Engineer: The target is a DUF7793 domain-containing protein from a Flavobacteriales bacterium.

Target sequence: MSFTARTIDTRNATMALVAPGFIEQRFKPGVSLDRVGFEENRLVRHVLGGSGPYVMLSFFPEGIDFDLAVTSKDHFEPERGHSGLIALALIASDAMGVTIGKLYFSYFPPHFPARVFKEEASAREWLEQYRPS

Starting binder: MKKKFFSKSNKEMLEILLELLDVEFPELFSKLITVYRLKKKGNVTSRERKRLRRLLKRLIRQFEEVIEAKREVEALMR

Structure prediction before any mutation:
Amino acid sequence: MSFTARTIDTRNATMALVAPGFIEQRFKPGVSLDRVGFEENRLVRHVLGGSGPYVMLSFFPEGIDFDLAVTSKDHFEPERGHSGLIALALIASDAMGVTIGKLYFSYFPPHFPARVFKEEASAREWLEQYRPS
Amino acid sequence: MKKKFFSKSNKEMLEILLELLDVEFPELFSKLITVYRLKKKGNVTSRERKRLRRLLKRLIRQFEEVIEAKREVEALMR
Repeated sequence: MSFTARTIDTRNATMALVAPGFIEQRFKPGVSLDRVGFEENRLVRHVLGGSGPYVMLSFFPEGIDFDLAVTSKDHFEPERGHSGLIALALIASDAMGVTIGKLYFSYFPPHFPARVFKEEASAREWLEQYRPS
Repeated sequence: MKKKFFSKSNKEMLEILLELLDVEFPELFSKLITVYRLKKKGNVTSRERKRLRRLLKRLIRQFEEVIEAKREVEALMR
């Protein structure tokens, strides 16, 4: 049985199941990241990855804008007990973006391994340790 | 509200503190993002960049204090 890649566009991202158990989330340039958009992306992750397990690689463009309501919530708390997401790597555009992301996850620790990277290769290598066999 | 605050159980007071921290956190996060974006603009002078760098360091330290405060409140609620 062969694997078929799937891609779904949301209002703020391109979401792709690029391999079994592997989702890529690429935020679109010029979007404002808000609560409704993150909720849409969460539902799309479920459509793409089902009950899991899957890992996710997320790309944040430079200069991305955040709605205040997005930063006031733990975006992964609703996924406790019902998410197939088992590891998350975020790619930030520079070292300060990495620091900001680390501060967010320090305040809202997710129930799964999550880590912020500057370089894609490092993020992919780190995620490989969590992929099923 | 001061008198009601002191008449509440310790757990209720700690929950109010968490709610207050959850208001402070997004404000600090927004300031951090704003200063970060300003520093990245190509039209800032060398002196302005240095001042923005100091402001970023100050905001990061404030952010770390809010994180630590949340951790302490959560430990007290256990």

Analyst: Every structure and outcome here is a computed prediction, and none comes from an assay.

Engineer: Can mutating the binder's lysine 70 to proline be regarded as beneficial for engaging the target?

Analyst: No, it is predicted to be highly detrimental, leaving no reliable binding pose. Lys70, in the second helix, lies against target Tyr107 and hydrogen-bonds to its backbone. Proline cannot make that bond and probably distorts the helix. The starting design remains the reference.

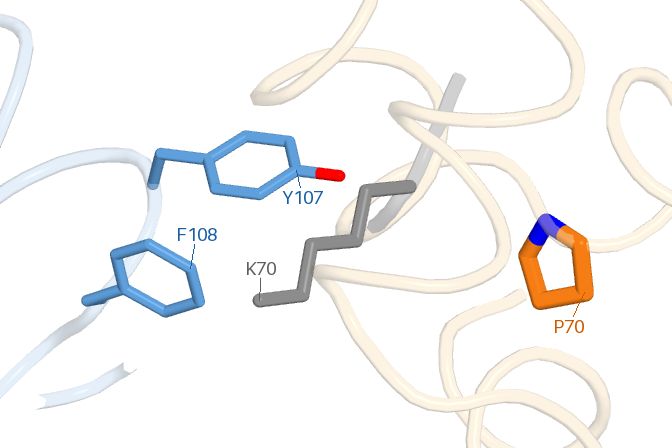
Lysine 70 to proline, overlaid on the reference pose near target Tyr107 and Phe108, with the old side chain gray, the new one orange and target residues blue. The close-ups each come from a single predicted structure, whose polar contacts are dashed; the text goes by what most predictions agree on, which may be fewer bonds.

Engineer: Mutating glutamate 27 to leucine, phenylalanine 29 to leucine and lysine 70 to leucine would impair recognition. True?

Analyst: True, predicted recognition falls sharply, with no dependable pose. In the first helix, Glu27 has no stable target contact, but Phe29 rests on target Thr71, Ile100 and Tyr104. Leucine may cover that patch less well, and at 70 it cannot supply lysine's hydrogen bond.

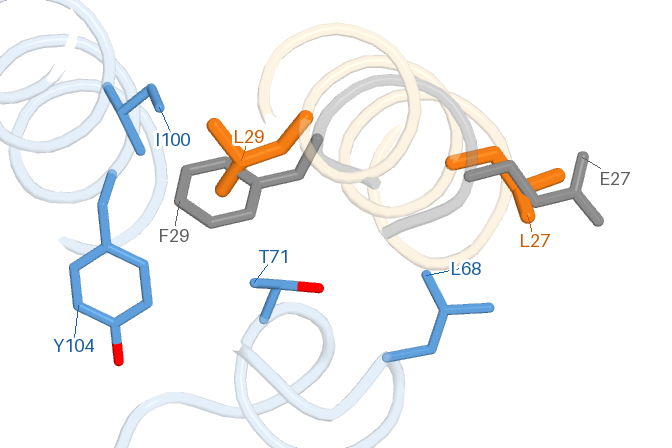
Phenylalanine 29 to leucine and glutamate 27 to leucine, with target Leu68, Thr71, Ile100 and Tyr104.

Engineer: Does phenylalanine 25 to leucine, with lysine 70 to glutamate, improve recognition?

Analyst: No, modelled recognition worsens greatly, and the binder cannot be placed with confidence. Phe25, in the first helix, nestles against target Thr71, Tyr104, Tyr107 and Phe108. The variant removes that ring and reverses the charge beside the target's Tyr107 backbone, so either mutation could be responsible.

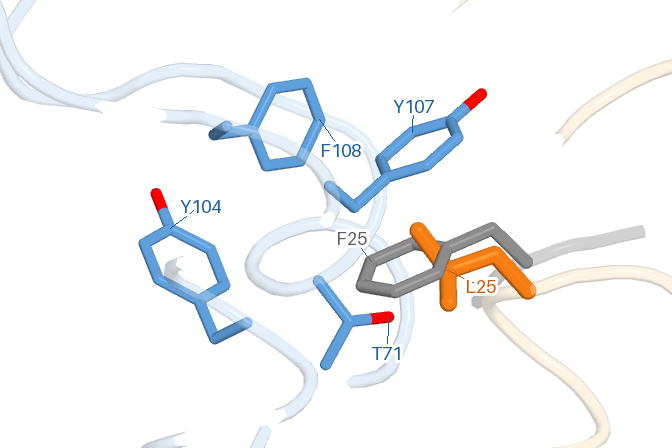
Phenylalanine 25 to leucine, with target Thr71, Tyr104, Tyr107 and Phe108.

Engineer: Is it beneficial to combine leucine 21 to phenylalanine, phenylalanine 29 to leucine and phenylalanine 63 to glutamate?

Analyst: No, the prediction is far worse, with no credible pose. Leu21 makes a backbone hydrogen bond to target Tyr107, which need not depend on its side chain. Phe63, in the second helix, leans on target Leu103, where glutamate's charge is plausibly costly. Position 29 also loses its ring.

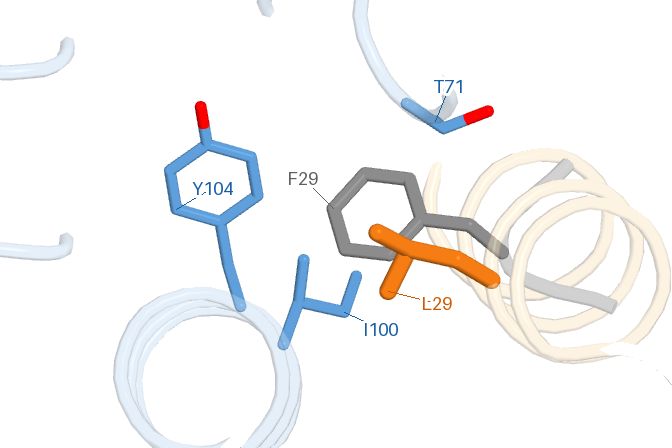
Phenylalanine 29 to leucine, with target Thr71, Ile100 and Tyr104.

Engineer: Phenylalanine 63 to histidine, with lysine 70 to tyrosine, would impair recognition. True?

Analyst: True, the predicted loss is large, and no convincing pose emerges. Histidine is a more polar partner for target Leu103, while tyrosine may be unable to reproduce lysine's bond to target Tyr107.

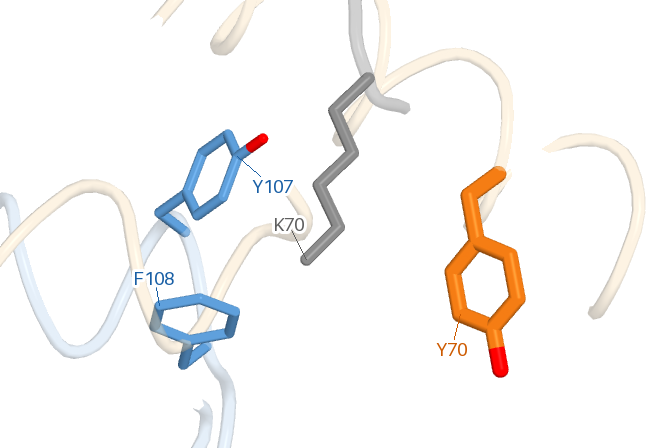
Lysine 70 to tyrosine, overlaid on the reference pose near target Tyr107 and Phe108.

Engineer: Do phenylalanine 29 to tryptophan, arginine 37 to glutamine and phenylalanine 63 to tryptophan improve recognition?

Analyst: No, predicted recognition worsens, though a pose survives. Trp29 adds hydrogen bonds to target Thr71, and Trp63 reaches target Tyr107. However, Gln37 trades arginine's salt bridge with target Asp65 for a hydrogen bond to the target's Ile64 backbone. Binder Leu21 and Asp22 also lose their backbone bonds to target Tyr107. Those losses may outweigh the gains.

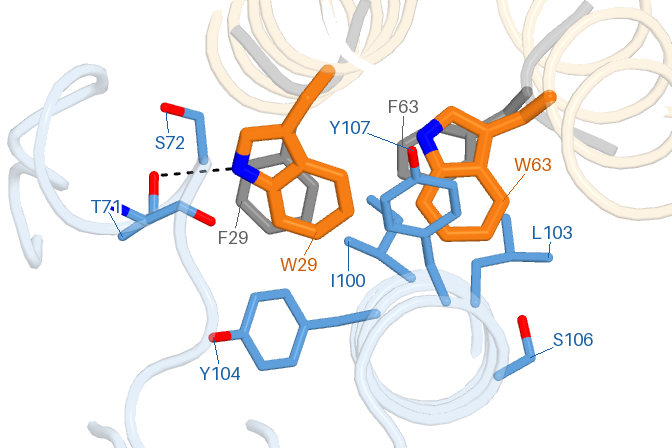
Phenylalanine 29 to tryptophan and phenylalanine 63 to tryptophan, with target Thr71, Ile100, Leu103 and Tyr107.

Engineer: Can phenylalanine 25 to glutamine, leucine 56 to isoleucine and glutamate 64 to glutamine be considered beneficial?

Analyst: No, they are predicted to be very harmful, with no trustworthy pose. Binder Leu56 and Glu64 only graze target Met96 and Leu103, respectively. That makes polar glutamine at 25, amid the target's aromatic rings, the likeliest cause, though it is not tested alone.

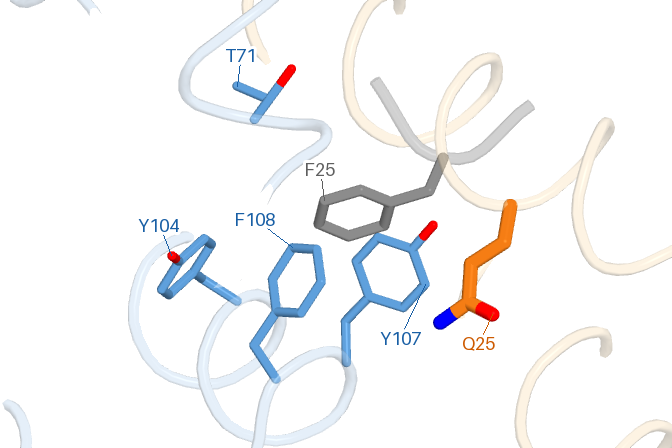
Phenylalanine 25 to glutamine, with target Thr71, Tyr104, Tyr107 and Phe108.

Engineer: Phenylalanine 29 to leucine, with phenylalanine 63 to lysine, would impair recognition. True?

Analyst: True, computed recognition drops steeply, and the binder's placement becomes uncertain. Both rings leave the target's hydrophobic patch around Ile100 and Leu103. A positive charge at 63 may suit it no better than a negative one, but both variants also carry Leu29.

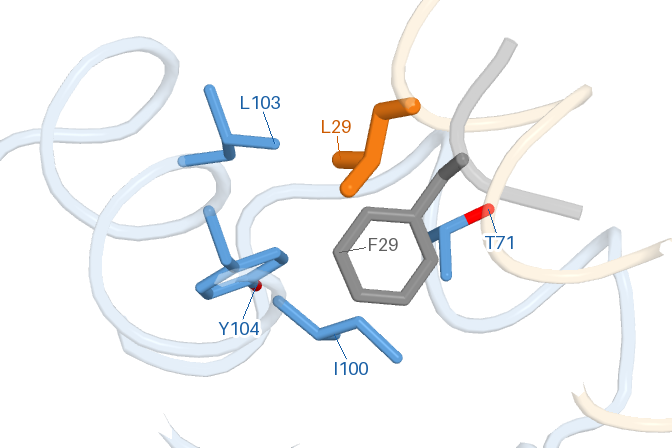
Phenylalanine 29 to leucine, with target Thr71, Ile100, Leu103 and Tyr104.

Engineer: Does isoleucine 33 to leucine, with tyrosine 36 to phenylalanine, improve recognition?

Analyst: Yes, predicted recognition improves, and this variant becomes the reference. Both sit in the first helix. Ile33 touches only target Ile100, whereas Leu33 also reaches Phe66 and Met96. Phe36 gives up tyrosine's hydrogen bond to target Asp94 and settles against Ala95, Met96 and Thr99. A better nonpolar fit may be the reason, even though binder Ile60 loses contacts.

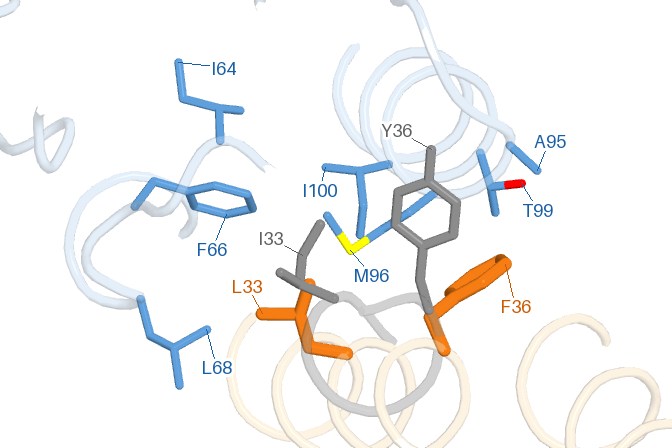
Tyrosine 36 to phenylalanine and isoleucine 33 to leucine, with target Phe66, Ala95, Met96, Thr99 and Ile100.

Engineer: Are phenylalanine 25 to leucine, leucine 33 to arginine and arginine 71 to tyrosine beneficial together?

Analyst: No, they are predicted to be strongly detrimental, without a reliable pose. Arginine at 33 brings charge to a site lined by target Phe66, Met96 and Ile100. The variant also removes the ring at 25 and the binder's Arg71, which hydrogen-bonds to the target's Ser106 backbone.

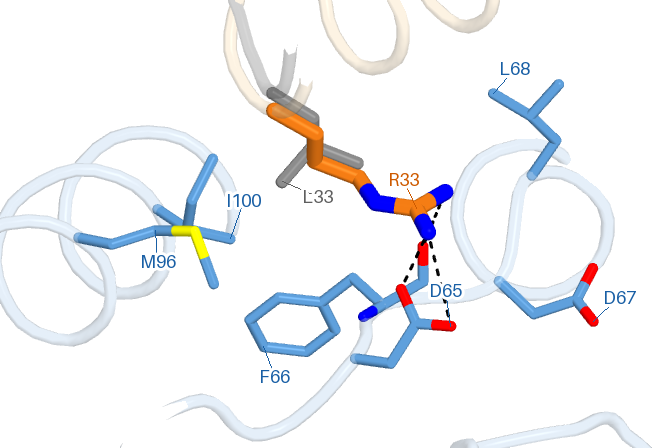
Leucine 33 to arginine, with target Phe66, Leu68, Met96 and Ile100.

Engineer: Proline 26 to isoleucine, phenylalanine 36 to methionine and isoleucine 67 to glutamate would impair recognition. True?

Analyst: True, the predicted impairment is severe, with no clear pose. Pro26 touches target Ser72, Phe36 covers target Met96, and Ile67, in the second helix, sits against target Ser106 and Tyr107. Charge at 67 is a plausible culprit, but all three contact sites change together.

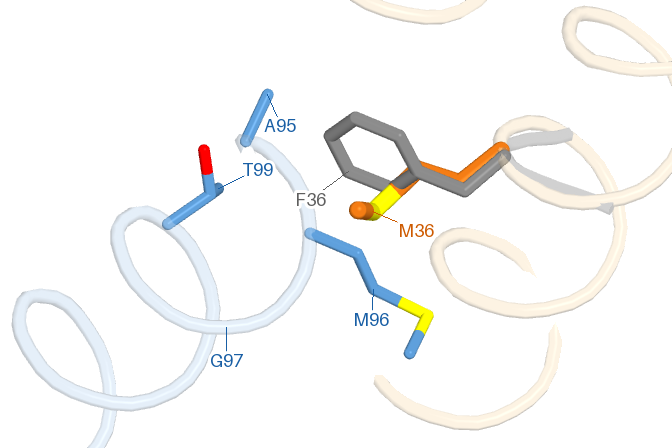
Phenylalanine 36 to methionine, overlaid on the reference pose near target Ala95, Met96 and Thr99.

Engineer: Does phenylalanine 25 to valine improve recognition?

Analyst: Yes, modelled recognition improves, making this the new reference. Phe25 contacts target Tyr104 and Tyr107, while Val25 contacts Thr71 and Tyr107. Binder Pro26, Ile60 and Phe63 gain contacts with target Leu68, Thr99 and Tyr107, respectively, suggesting that the binder reseats itself. So the ring at 25 is dispensable, and the earlier Leu25 variants may owe their losses to the accompanying mutations.

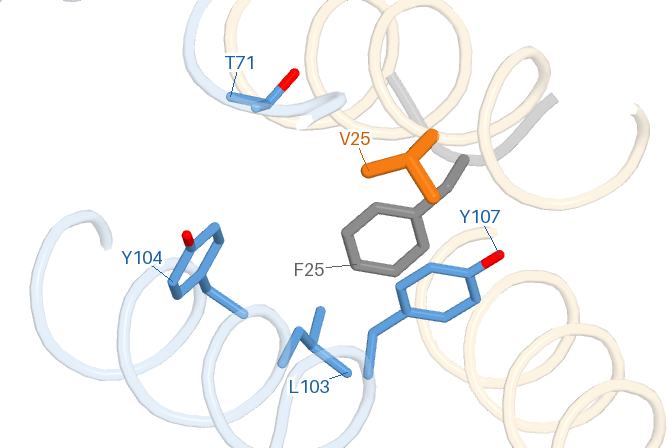
Phenylalanine 25 to valine, with target Thr71, Leu103, Tyr104 and Tyr107.

Engineer: Can proline 26 to threonine, phenylalanine 29 to methionine and lysine 40 to arginine be regarded as beneficial?

Analyst: Yes, the combination is predicted to be beneficial and becomes the reference. Thr26 keeps proline's contacts with target Leu68 and Ser72. Met29 keeps target Thr71, Ile100 and Tyr104 but loses Leu103. Where Lys40 forms a salt bridge with target Glu62, Arg40 pairs with Asp94, touches Met96 and hydrogen-bonds to the backbone of loop residues Gly63 and Ile64. Arginine's several donors suit such a loop, though no mutation can be credited alone.

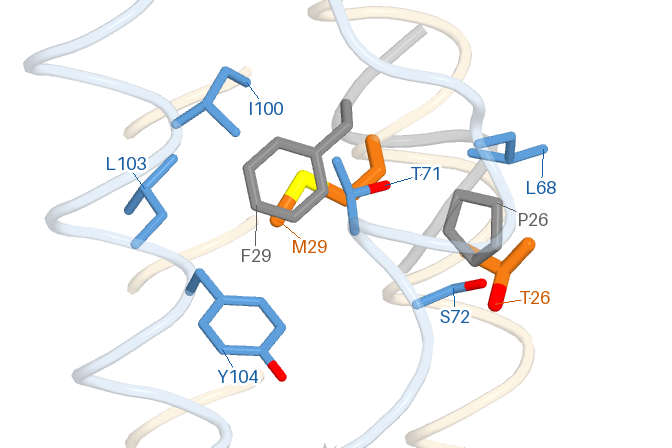
Phenylalanine 29 to methionine and proline 26 to threonine, with target Leu68, Thr71, Ser72, Ile100 and Tyr104.

Engineer: Phenylalanine 36 to asparagine, with isoleucine 67 to aspartate, would impair recognition. True?

Analyst: True, predicted recognition is far poorer, with no dependable pose. Short polar side chains replace hydrophobic ones at two sites, one by target Met96 and one by target Tyr107, which probably weakens packing on both helices.

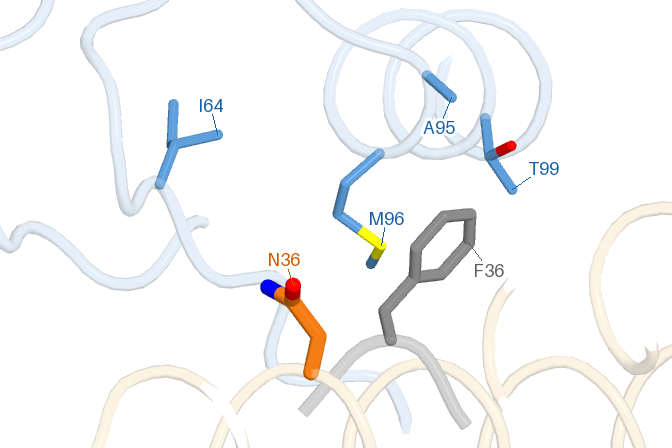
Phenylalanine 36 to asparagine, with target Ala95, Met96 and Thr99.

Engineer: Does valine 25 to tryptophan, with phenylalanine 63 to leucine, improve recognition?

Analyst: Yes, computed recognition improves, and the variant becomes the reference. Val25 now touches only target Tyr107, while Trp25 adds Leu103 and a hydrogen bond to the Thr71 backbone. Leu63 keeps target Leu103 but lets go of Tyr107, and binder Leu32 and Val66 pick up target Ile100 and Tyr107. The smaller residue at 63 may make room for tryptophan, though neither mutation is tested separately.

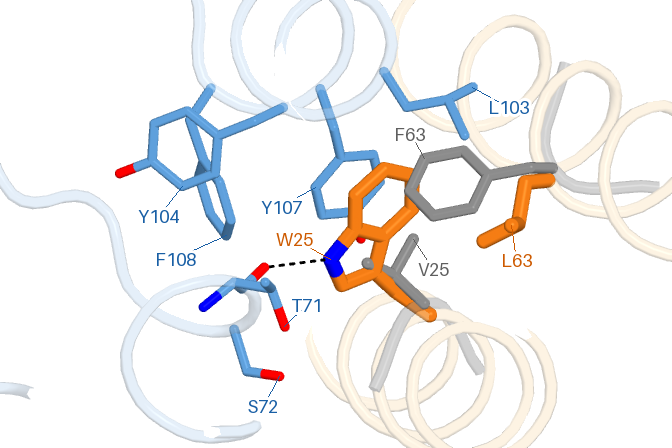
Valine 25 to tryptophan and phenylalanine 63 to leucine, with target Thr71, Leu103, Tyr104 and Tyr107.

Engineer: Are aspartate 22 to asparagine, arginine 40 to histidine and glutamate 64 to glutamine beneficial?

Analyst: No, they are predicted to be detrimental, so the reference stands. Asn22 preserves the hydrogen bonds to target Tyr107, and Gln64 still only brushes target Leu103. His40, however, makes no lasting contact, forfeiting arginine's bonds to target Gly63, Ile64 and Asp94. That loss is the likeliest explanation.

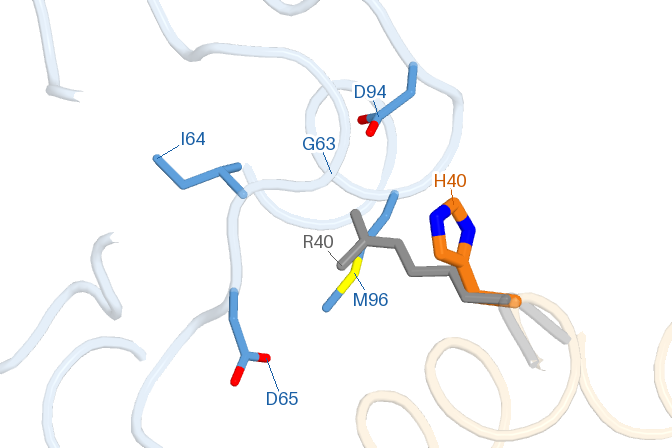
Arginine 40 to histidine, with target Gly63, Ile64, Asp94 and Met96.

Engineer: Which design is best overall?

Analyst: The one carrying Trp25, Thr26, Met29, Leu33, Phe36, Arg40 and Leu63. It is predicted to bind far better than the start, with a confidently modelled interface.

Final binder: MKKKFFSKSNKEMLEILLELLDVEWTELMSKLLTVFRLKRKGNVTSRERKRLRRLLKRLIRQLEEVIEAKREVEALMR

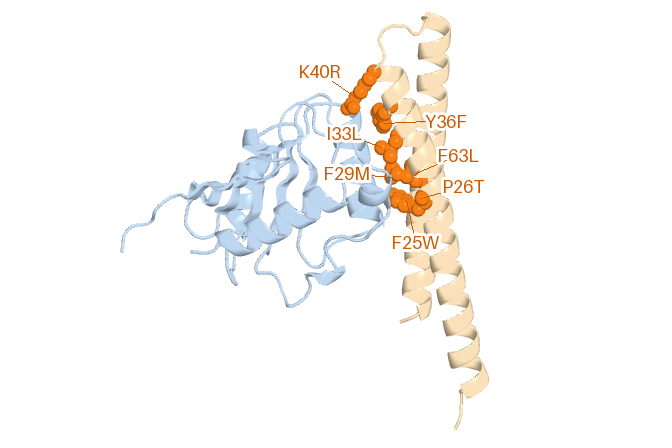
The whole final complex, with the target pale blue, the binder pale orange and side chains that differ from the start as orange spheres.

Engineer: What does this target want from a binder?

Analyst: The predictions favor nonpolar cover for the target's helical face from Ala95 to Tyr107, supplied by binder Leu32, Leu33, Phe36, Ile60, Leu63, Val66 and Ile67. Position 25 accepts quite different sizes, with tryptophan offering both packing and a hydrogen bond. Thr26 and Met29 cover the target's stretch from Leu68 to Ser72.

They also favor polar anchors at either end. Binder Leu21, Asp22 and Lys70 hydrogen-bond to target Tyr107, while Arg37 and Arg40 pair with target Asp65 and Asp94 and bond to the neighboring loop backbone.

The predictions argue against replacing Lys70, especially with proline, and against giving up either arginine. They also disfavor charge at 33, 63 or 67, polar amides at 25 or 36, and leucine at 29. Apart from proline at 70, those warnings rest on combined mutations, so each is tentative.